# Mutating a minibinder against a DUF7716 protein

The target is a DUF7716 domain-containing protein from Burkholderiales.

Target sequence: MNSLTVNSYYKIDDLIEIVKNKEDRDSIYMVYVPDGTDDLSVGMQVYVGDVPDFDEDDNEVFPDFVGNNGLEVGYRRDQFQDVIDLAYRQKPTVSIDEVVECLNHYAEYDDFLDLS

Starting binder: MEVLVKSIDRNGRESPNDYKYILEKKGDKYYLLYPKINKIEFEVLEMTDNILTVKALYGGSKKAQKFLWKRI

Predicted structure:
């Protein structure tokens, strides 16, 4: 079942739950964050939007909403899904706080955080 | 050509998911495209029998990443 609505804001906690339950797998999307975001935090709003396109000159063309609302790329869907799924595989009882830590670790280091 | 890829992090850990892309040559370069919408996501920088080294074409990232890959 696919419960993800593309072109919508989500609280990150709710989005993680959708991804954990694999209710996003029929959608192609990008997770956008407010311009200047360093780290995600629990309860933060993110925008699930369409993937960018390219014009004839190989310039990135982001959705109009992204450009008009001060958003930038946070995570590709593959990165987002892989980090979350690996977090729950390592520790089935992982908290939302810990999943957010895994996402932030991946964004900084390009590797998966080992959970104990 | 349809391919199935799995990400490998810099420590060699394989991601838990497989993703389908279209591997396509455009001019002198190879690209991975989203299957249904045919939008380019990655440029292929290096290709061996089982590894693609790729770079995403958006978000300004210059870092290469590796996929295990096979034709399907």
């Amino acid at each position: 079942m696919n419960s993800l609505t593309v072109n919508s804001y989500y609280k990150i906690d709710d989005l993680i739950e959708i991804v954990k339950n694999k209710e996003d797998r029929d959608s192609i999307y990008m997770v956008y964050v407010p311009d200047g975001t360093d780290d995600l935090s629990v309860g933060m709003q993110v925008y699930v939007g369409d993937v960018p396109d390219f014009d004839e000159d190989d310039n990135e063309v982001f959705p109009d909403f992204v450009g008009n609302n001060g958003l930038e790329v946070g995570y590709r869907r593959d990165q987002f899904q892989d980090v979350i799924d690996l977090a729950y595989r390592q520790k089935p009882t992982v908290s939302i706080d810990e999943v957010v830590e895994c996402l932030n670790h991946y964004a900084e280091y390009d590797d998966f955080l080992d959970l104990s | 050509m349809e391919v199935l890829v799995k990400s490998i992090d810099r420590n060699g850990r394989e991601s838990p998911n497989d993703y389908k892309y279209i591997l396509e040559k455009k001019g002198d370069k190879y690209y991975l495209l989203y299957p249904k919408i045919n939008k380019i996501e990655f440029e292929v920088l290096e290709m061996t029998d089982n590894i693609l080294t790729v770079k995403a074409l958006y978000g300004g990232s210059k870092k290469a990443q590796k996929f295990l890959w096979k034709r399907i």

All structures here are computed models, and the binding outcomes drawn from them are predictions rather than measurements.

## 1. Position 17

The first variant puts glutamine in place of Asn17, a binder loop residue that hydrogen-bonds to Asp82 and Asp85 on a target helix. With this mutation, the predicted association seems to deteriorate. Gln17 bonds to the target's Arg25 instead, suggesting that the longer amide overshoots the aspartates. The starting design remains the reference.

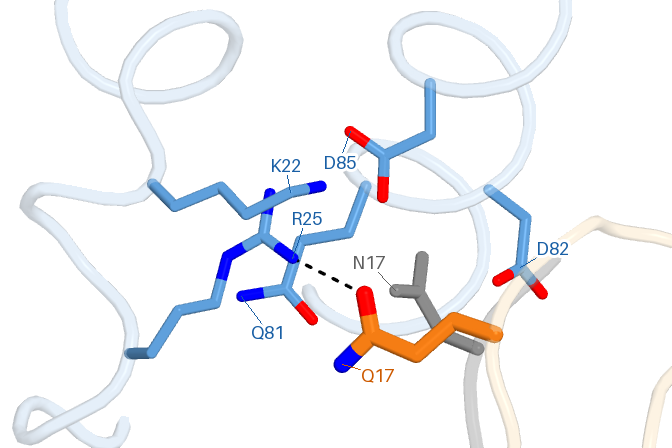
Glutamine in place of Asn17 near target Arg25, Asp82 and Asp85, with the old side chain gray, the new one orange and target residues blue. These views use one predicted model apiece and draw its polar contacts as dashes; the description keeps to bonds found in a majority of the models.

## 2. Positions 43 and 56

Arginine goes in place of the binder's Glu43, a strand residue without lasting target contact, and valine in place of Ala56, a loop residue grazing the target's Arg76. In the models, this variant looks like a better binder than the reference. Val56 rests against Arg76, while Arg43 stays clear. Added packing or a charge better suited to this acidic target could be responsible. Both mutations carry forward.

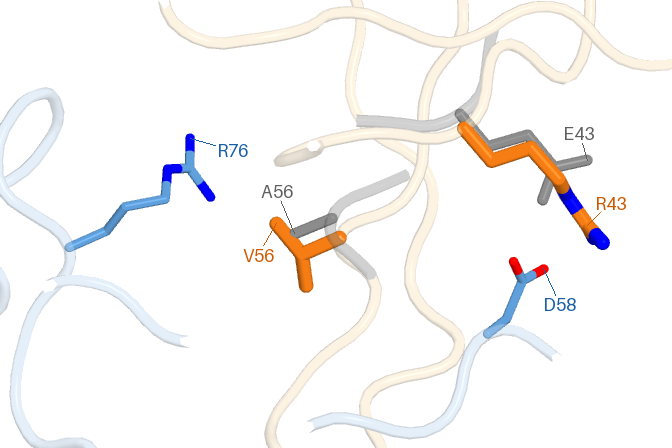
Arginine in place of Glu43 and valine in place of Ala56, with target Asp58 and Arg76.

## 3. Positions 9 and 56

Here the binder has glycine in place of Asp9 and lysine in place of Val56. Asp9 lies against the target's Asp111 and Phe112, bonding to the latter's backbone; Val56 meets Arg76. If the binder takes on both, its engagement is predicted to be impaired. Gly9 loses the hydrogen bond, and Lys56 sets a positive charge against Arg76. Either could hurt, and neither is kept.

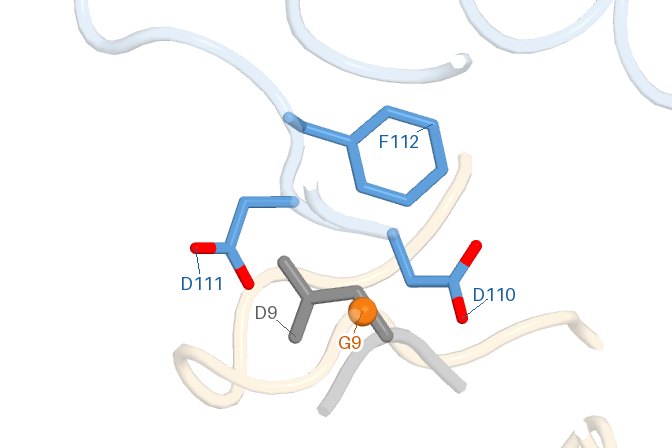
Glycine in place of Asp9, beside target Asp110, Asp111 and Phe112.

## 4. Position 67

Isoleucine goes in place of Phe67, a binder strand residue that only brushes the target's Arg76. This variant is expected to bind about as strongly as the reference, which stands. Ile67 makes no persistent contact, so the ring's marginal touch seems dispensable.

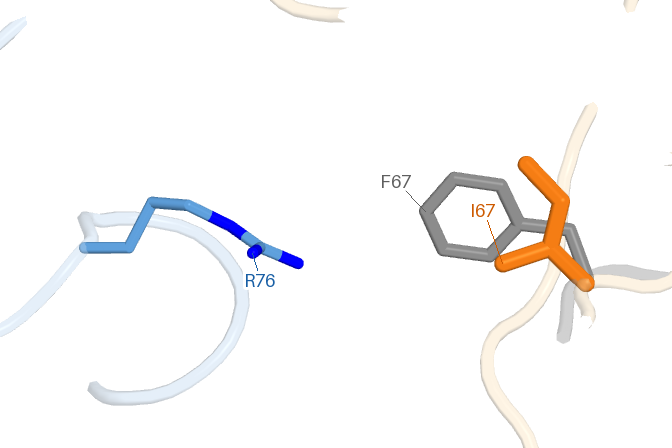
Isoleucine in place of Phe67, with target Arg76.

## 5. Position 42

Next comes aspartate in place of Phe42, whose ring extends from a binder strand to the target's Arg76. The modelled association seems to hold. Asp42 forms a salt bridge with that arginine, perhaps repaying the lost packing and no more. Phe42 stays.

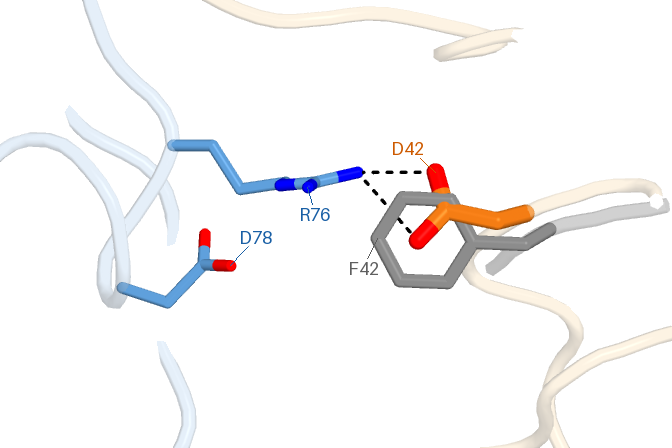
Aspartate in place of Phe42, near target Arg76 and Asp78.

## 6. Position 15

This variant has glycine in place of Ser15, a binder loop residue that hydrogen-bonds to the target's Asp82 and leans on Phe112. By prediction, it looks like a better binder than the reference. Gly15 hardly reaches either residue, but the binder's Ser7 now bonds to Asp82 and its Arg13 meets the target's Leu86. Removing the side chain may let the loop settle more comfortably. This becomes the reference.

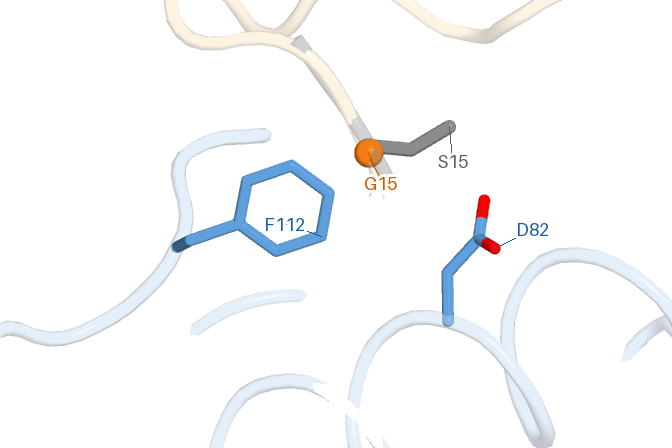
Glycine in place of Ser15, beside target Asp82 and Phe112.

## 7. Position 59

Serine goes in place of Gly59, in a binder loop whose backbone bonds to the target's Glu60. With this mutation, engagement is predicted to be preserved. Ser59 keeps that bond and adds a side-chain bond to Glu60, which may be worth little in competition with water. The reference is unchanged.

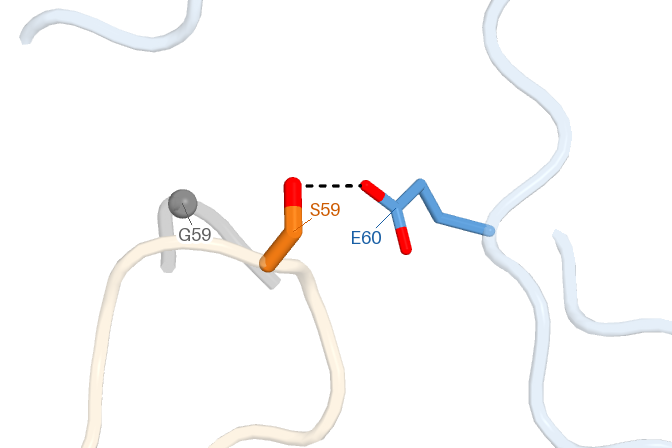
Serine in place of Gly59 near target Glu60, with the old binder superposed on the new pose.

## 8. Position 67

Now leucine goes in place of the binder's Phe67, which in this reference skims the target's Arg76 and Asp78. The computed binding is probably about as strong. Like isoleucine, leucine stays off the target, suggesting that another hydrophobic residue serves equally well. It is not adopted.

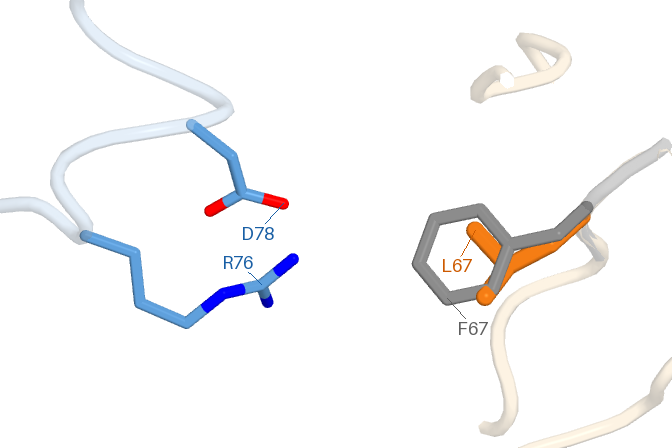
Leucine in place of Phe67, with target Arg76 and Asp78.

## 9. Position 11

The mutation is lysine in place of Asn11, a binder loop residue hydrogen-bonded to the target's Asp111. With it, the predicted association seems to improve. Lys11 lies along Asp111 and forms a salt bridge. A positive charge plausibly suits this target loop, where Asp110 and Asp114 are also nearby. Lys11 joins the reference.

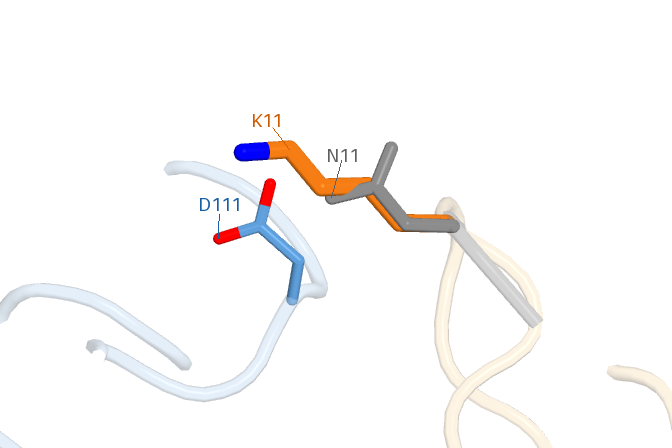
Lysine in place of Asn11, beside target Asp111.

## 10. Positions 41 and 57

Valine goes in place of the binder's Glu41, and lysine in place of its Leu57. From its strand, Glu41 pairs with the target's Arg76 but sits near the similarly charged Asp78; Leu57, in a loop, touches the target's Phe54 and Asp58. The modelled variant looks like neither a better nor a worse binder. Both new side chains make only glancing contact, so relief of repulsion may offset the lost interactions. The reference stands.

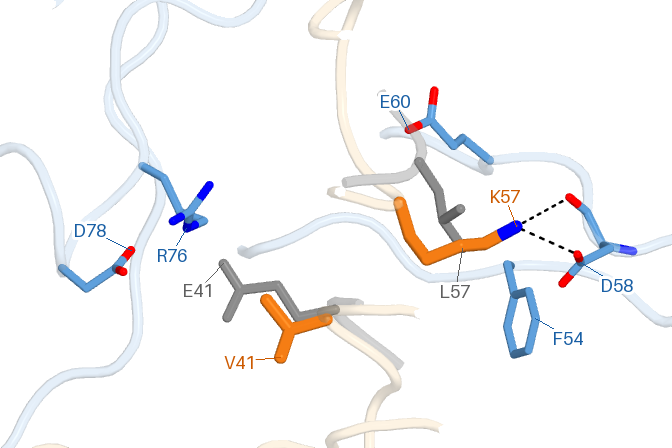
Valine in place of Glu41 and lysine in place of Leu57, with target Phe54, Asp58, Glu60, Arg76 and Asp78.

## 11. Positions 10 and 16

Two binder loop residues change: tyrosine in place of Arg10 and histidine in place of Pro16. On the target, Arg10 bonds to the backbones of Tyr109 and Asp110 and pairs with Asp111, while Pro16 rests on Asp82. With both mutations, engagement is expected to be impaired. Tyr10 gives up the salt bridge and the Tyr109 bond. His16 reaches the target's Asp85, Leu86 and Arg89, but the binder's Tyr19 loses hold of Asp82. Either mutation could be responsible, and both are dropped.

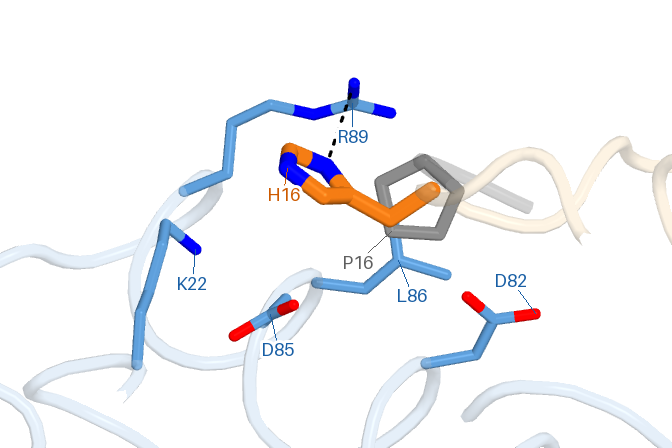
Histidine in place of Pro16, near target Asp82, Asp85, Leu86 and Arg89.

## 12. Position 67

This time it is tyrosine in place of the binder's Phe67, at the fringe of the target's Arg76 and Asp78. The variant is predicted to bind less strongly. Tyr67 hydrogen-bonds to both, while the binder's Glu41 stops packing against Arg76. The hydroxyl may disturb an arrangement that isoleucine and leucine leave alone. Phe67 stays.

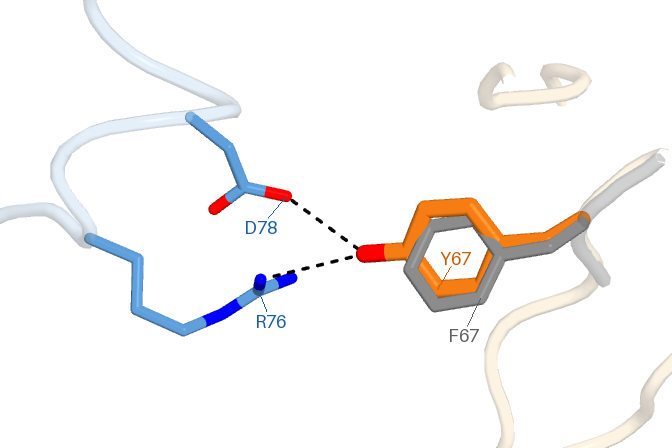
Tyrosine in place of Phe67, beside target Arg76 and Asp78.

## 13. Positions 11 and 58

The binder takes asparagine in place of Lys11, the partner of the target's Asp111, and histidine in place of Tyr58. That loop tyrosine nestles among the target's Met30, Pro52, Phe54, Glu60, Phe62, Val73 and Arg76. The modelled association seems to deteriorate. Asn11 returns to a simple hydrogen bond, and the smaller His58 no longer reaches Glu60 or Phe62. Undoing the earlier lysine gain could account for this, so the histidine's share is uncertain. Neither is kept.

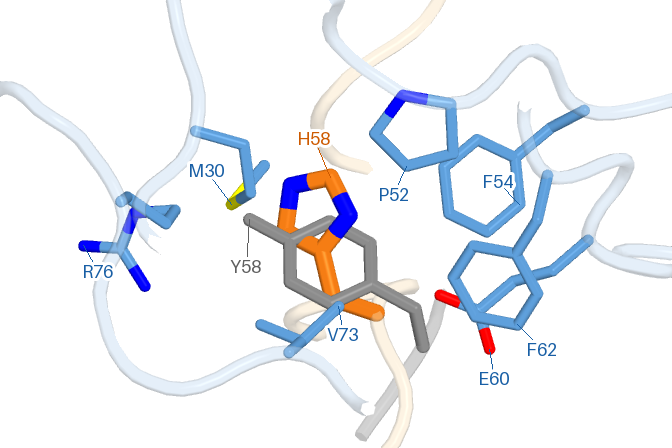
Histidine in place of Tyr58, among target Met30, Pro52, Phe54, Glu60, Phe62, Val73 and Arg76.

## 14. Position 16

Serine goes in place of the binder's Pro16, which sits against the target's Asp82. In the predictions, this looks like a much worse binder than the reference. Ser16 only skims the helix, and the binder's Tyr19 loses its packing with Asp82, as in the histidine variant. Proline probably stiffens this loop, which may matter especially beside the flexible Gly15. It is retained.

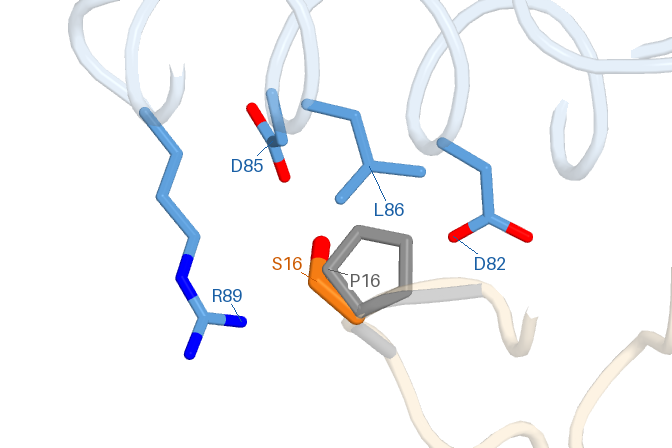
Serine in place of Pro16, near target Asp82, Asp85, Leu86 and Arg89.

## 15. Positions 43 and 67

Asparagine goes in place of the binder's Arg43, which has no regular target partner, and histidine in place of its Phe67, at the edge of the target's Arg76 and Asp78. If the binder takes on both, its predicted engagement will likely be impaired. Neither new residue holds a contact, though the binder's Gln65 loses its bond to Arg76. Lost positive charge or greater polarity at 67 might matter, but the contacts do not settle it. The reference stands.

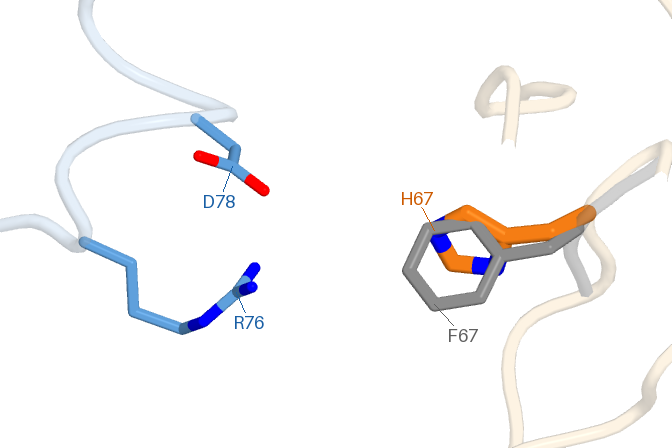
Histidine in place of Phe67, with target Arg76 and Asp78.

## 16. Positions 9 and 15

This variant has asparagine in place of the binder's Asp9, which bonds to the backbone of the target's Phe112, and lysine in place of Gly15, which lightly touches that residue and Asp82. It is predicted to bind far less strongly. Asn9 loses the backbone bond. Lys15 presses against Asp82 and Phe112 and bonds to the target's Tyr106, while the binder's Ser7 and Arg10 lose their bonds to Asp82 and Asp110, respectively. Crowding at 15, weaker anchoring at 9, or both may unseat the loop. Neither mutation is kept.

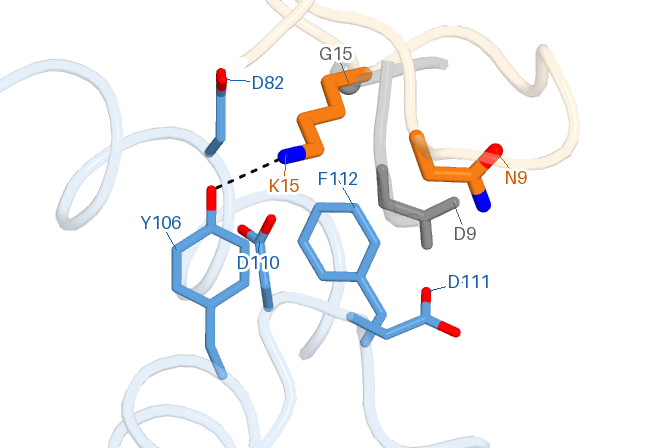
Asparagine in place of Asp9 and lysine in place of Gly15, with target Asp82, Tyr106, Asp110, Asp111 and Phe112.

## The resulting design

The best design is variant 9, carrying Lys11, Gly15, Arg43 and Val56. It is predicted to bind far better than the starting design, with a confidently modelled interface.

Final binder: MEVLVKSIDRKGREGPNDYKYILEKKGDKYYLLYPKINKIEFRVLEMTDNILTVKVLYGGSKKAQKFLWKRI

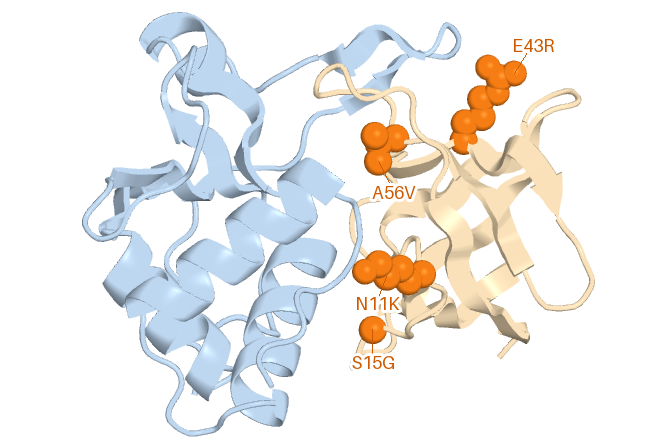
The whole final complex, with the target pale blue, the binder pale orange and side chains that differ from the start as orange spheres.

## What this target wants from a binder

The predictions favor a well-shaped binder loop facing the target's acidic Asp82 helix and its Asp110 to Phe112 stretch. The clearest preferences, each tested alone, are lysine at binder position 11, glycine at 15, proline at 16 and asparagine at 17. Ser7 and Tyr19 add hydrogen bonds to the helix. Asp9 and Arg10 also look worth keeping, though they were only changed alongside other residues.

Across the interface, the models favor keeping the binder's large aromatic Tyr58 in the largely hydrophobic patch around the target's Met30, Phe54 and Val73. The binder's Glu41, Phe42, Val56 and Gln65 surround the target's Arg76. Val56 and Arg43 help as a pair, while binder positions 41, 42, 57 and 59 tolerate the replacements tried, and 67 accepts phenylalanine, isoleucine or leucine.

The predictions argue against loosening binder position 16, lengthening 17 or adding a hydroxyl at 67, and more tentatively against bulk at 15. Extra hydrogen bonds are no guarantee of better predicted binding: Ser59 and Tyr67 both add them without benefit, whereas Gly15 gives one up and comes out ahead.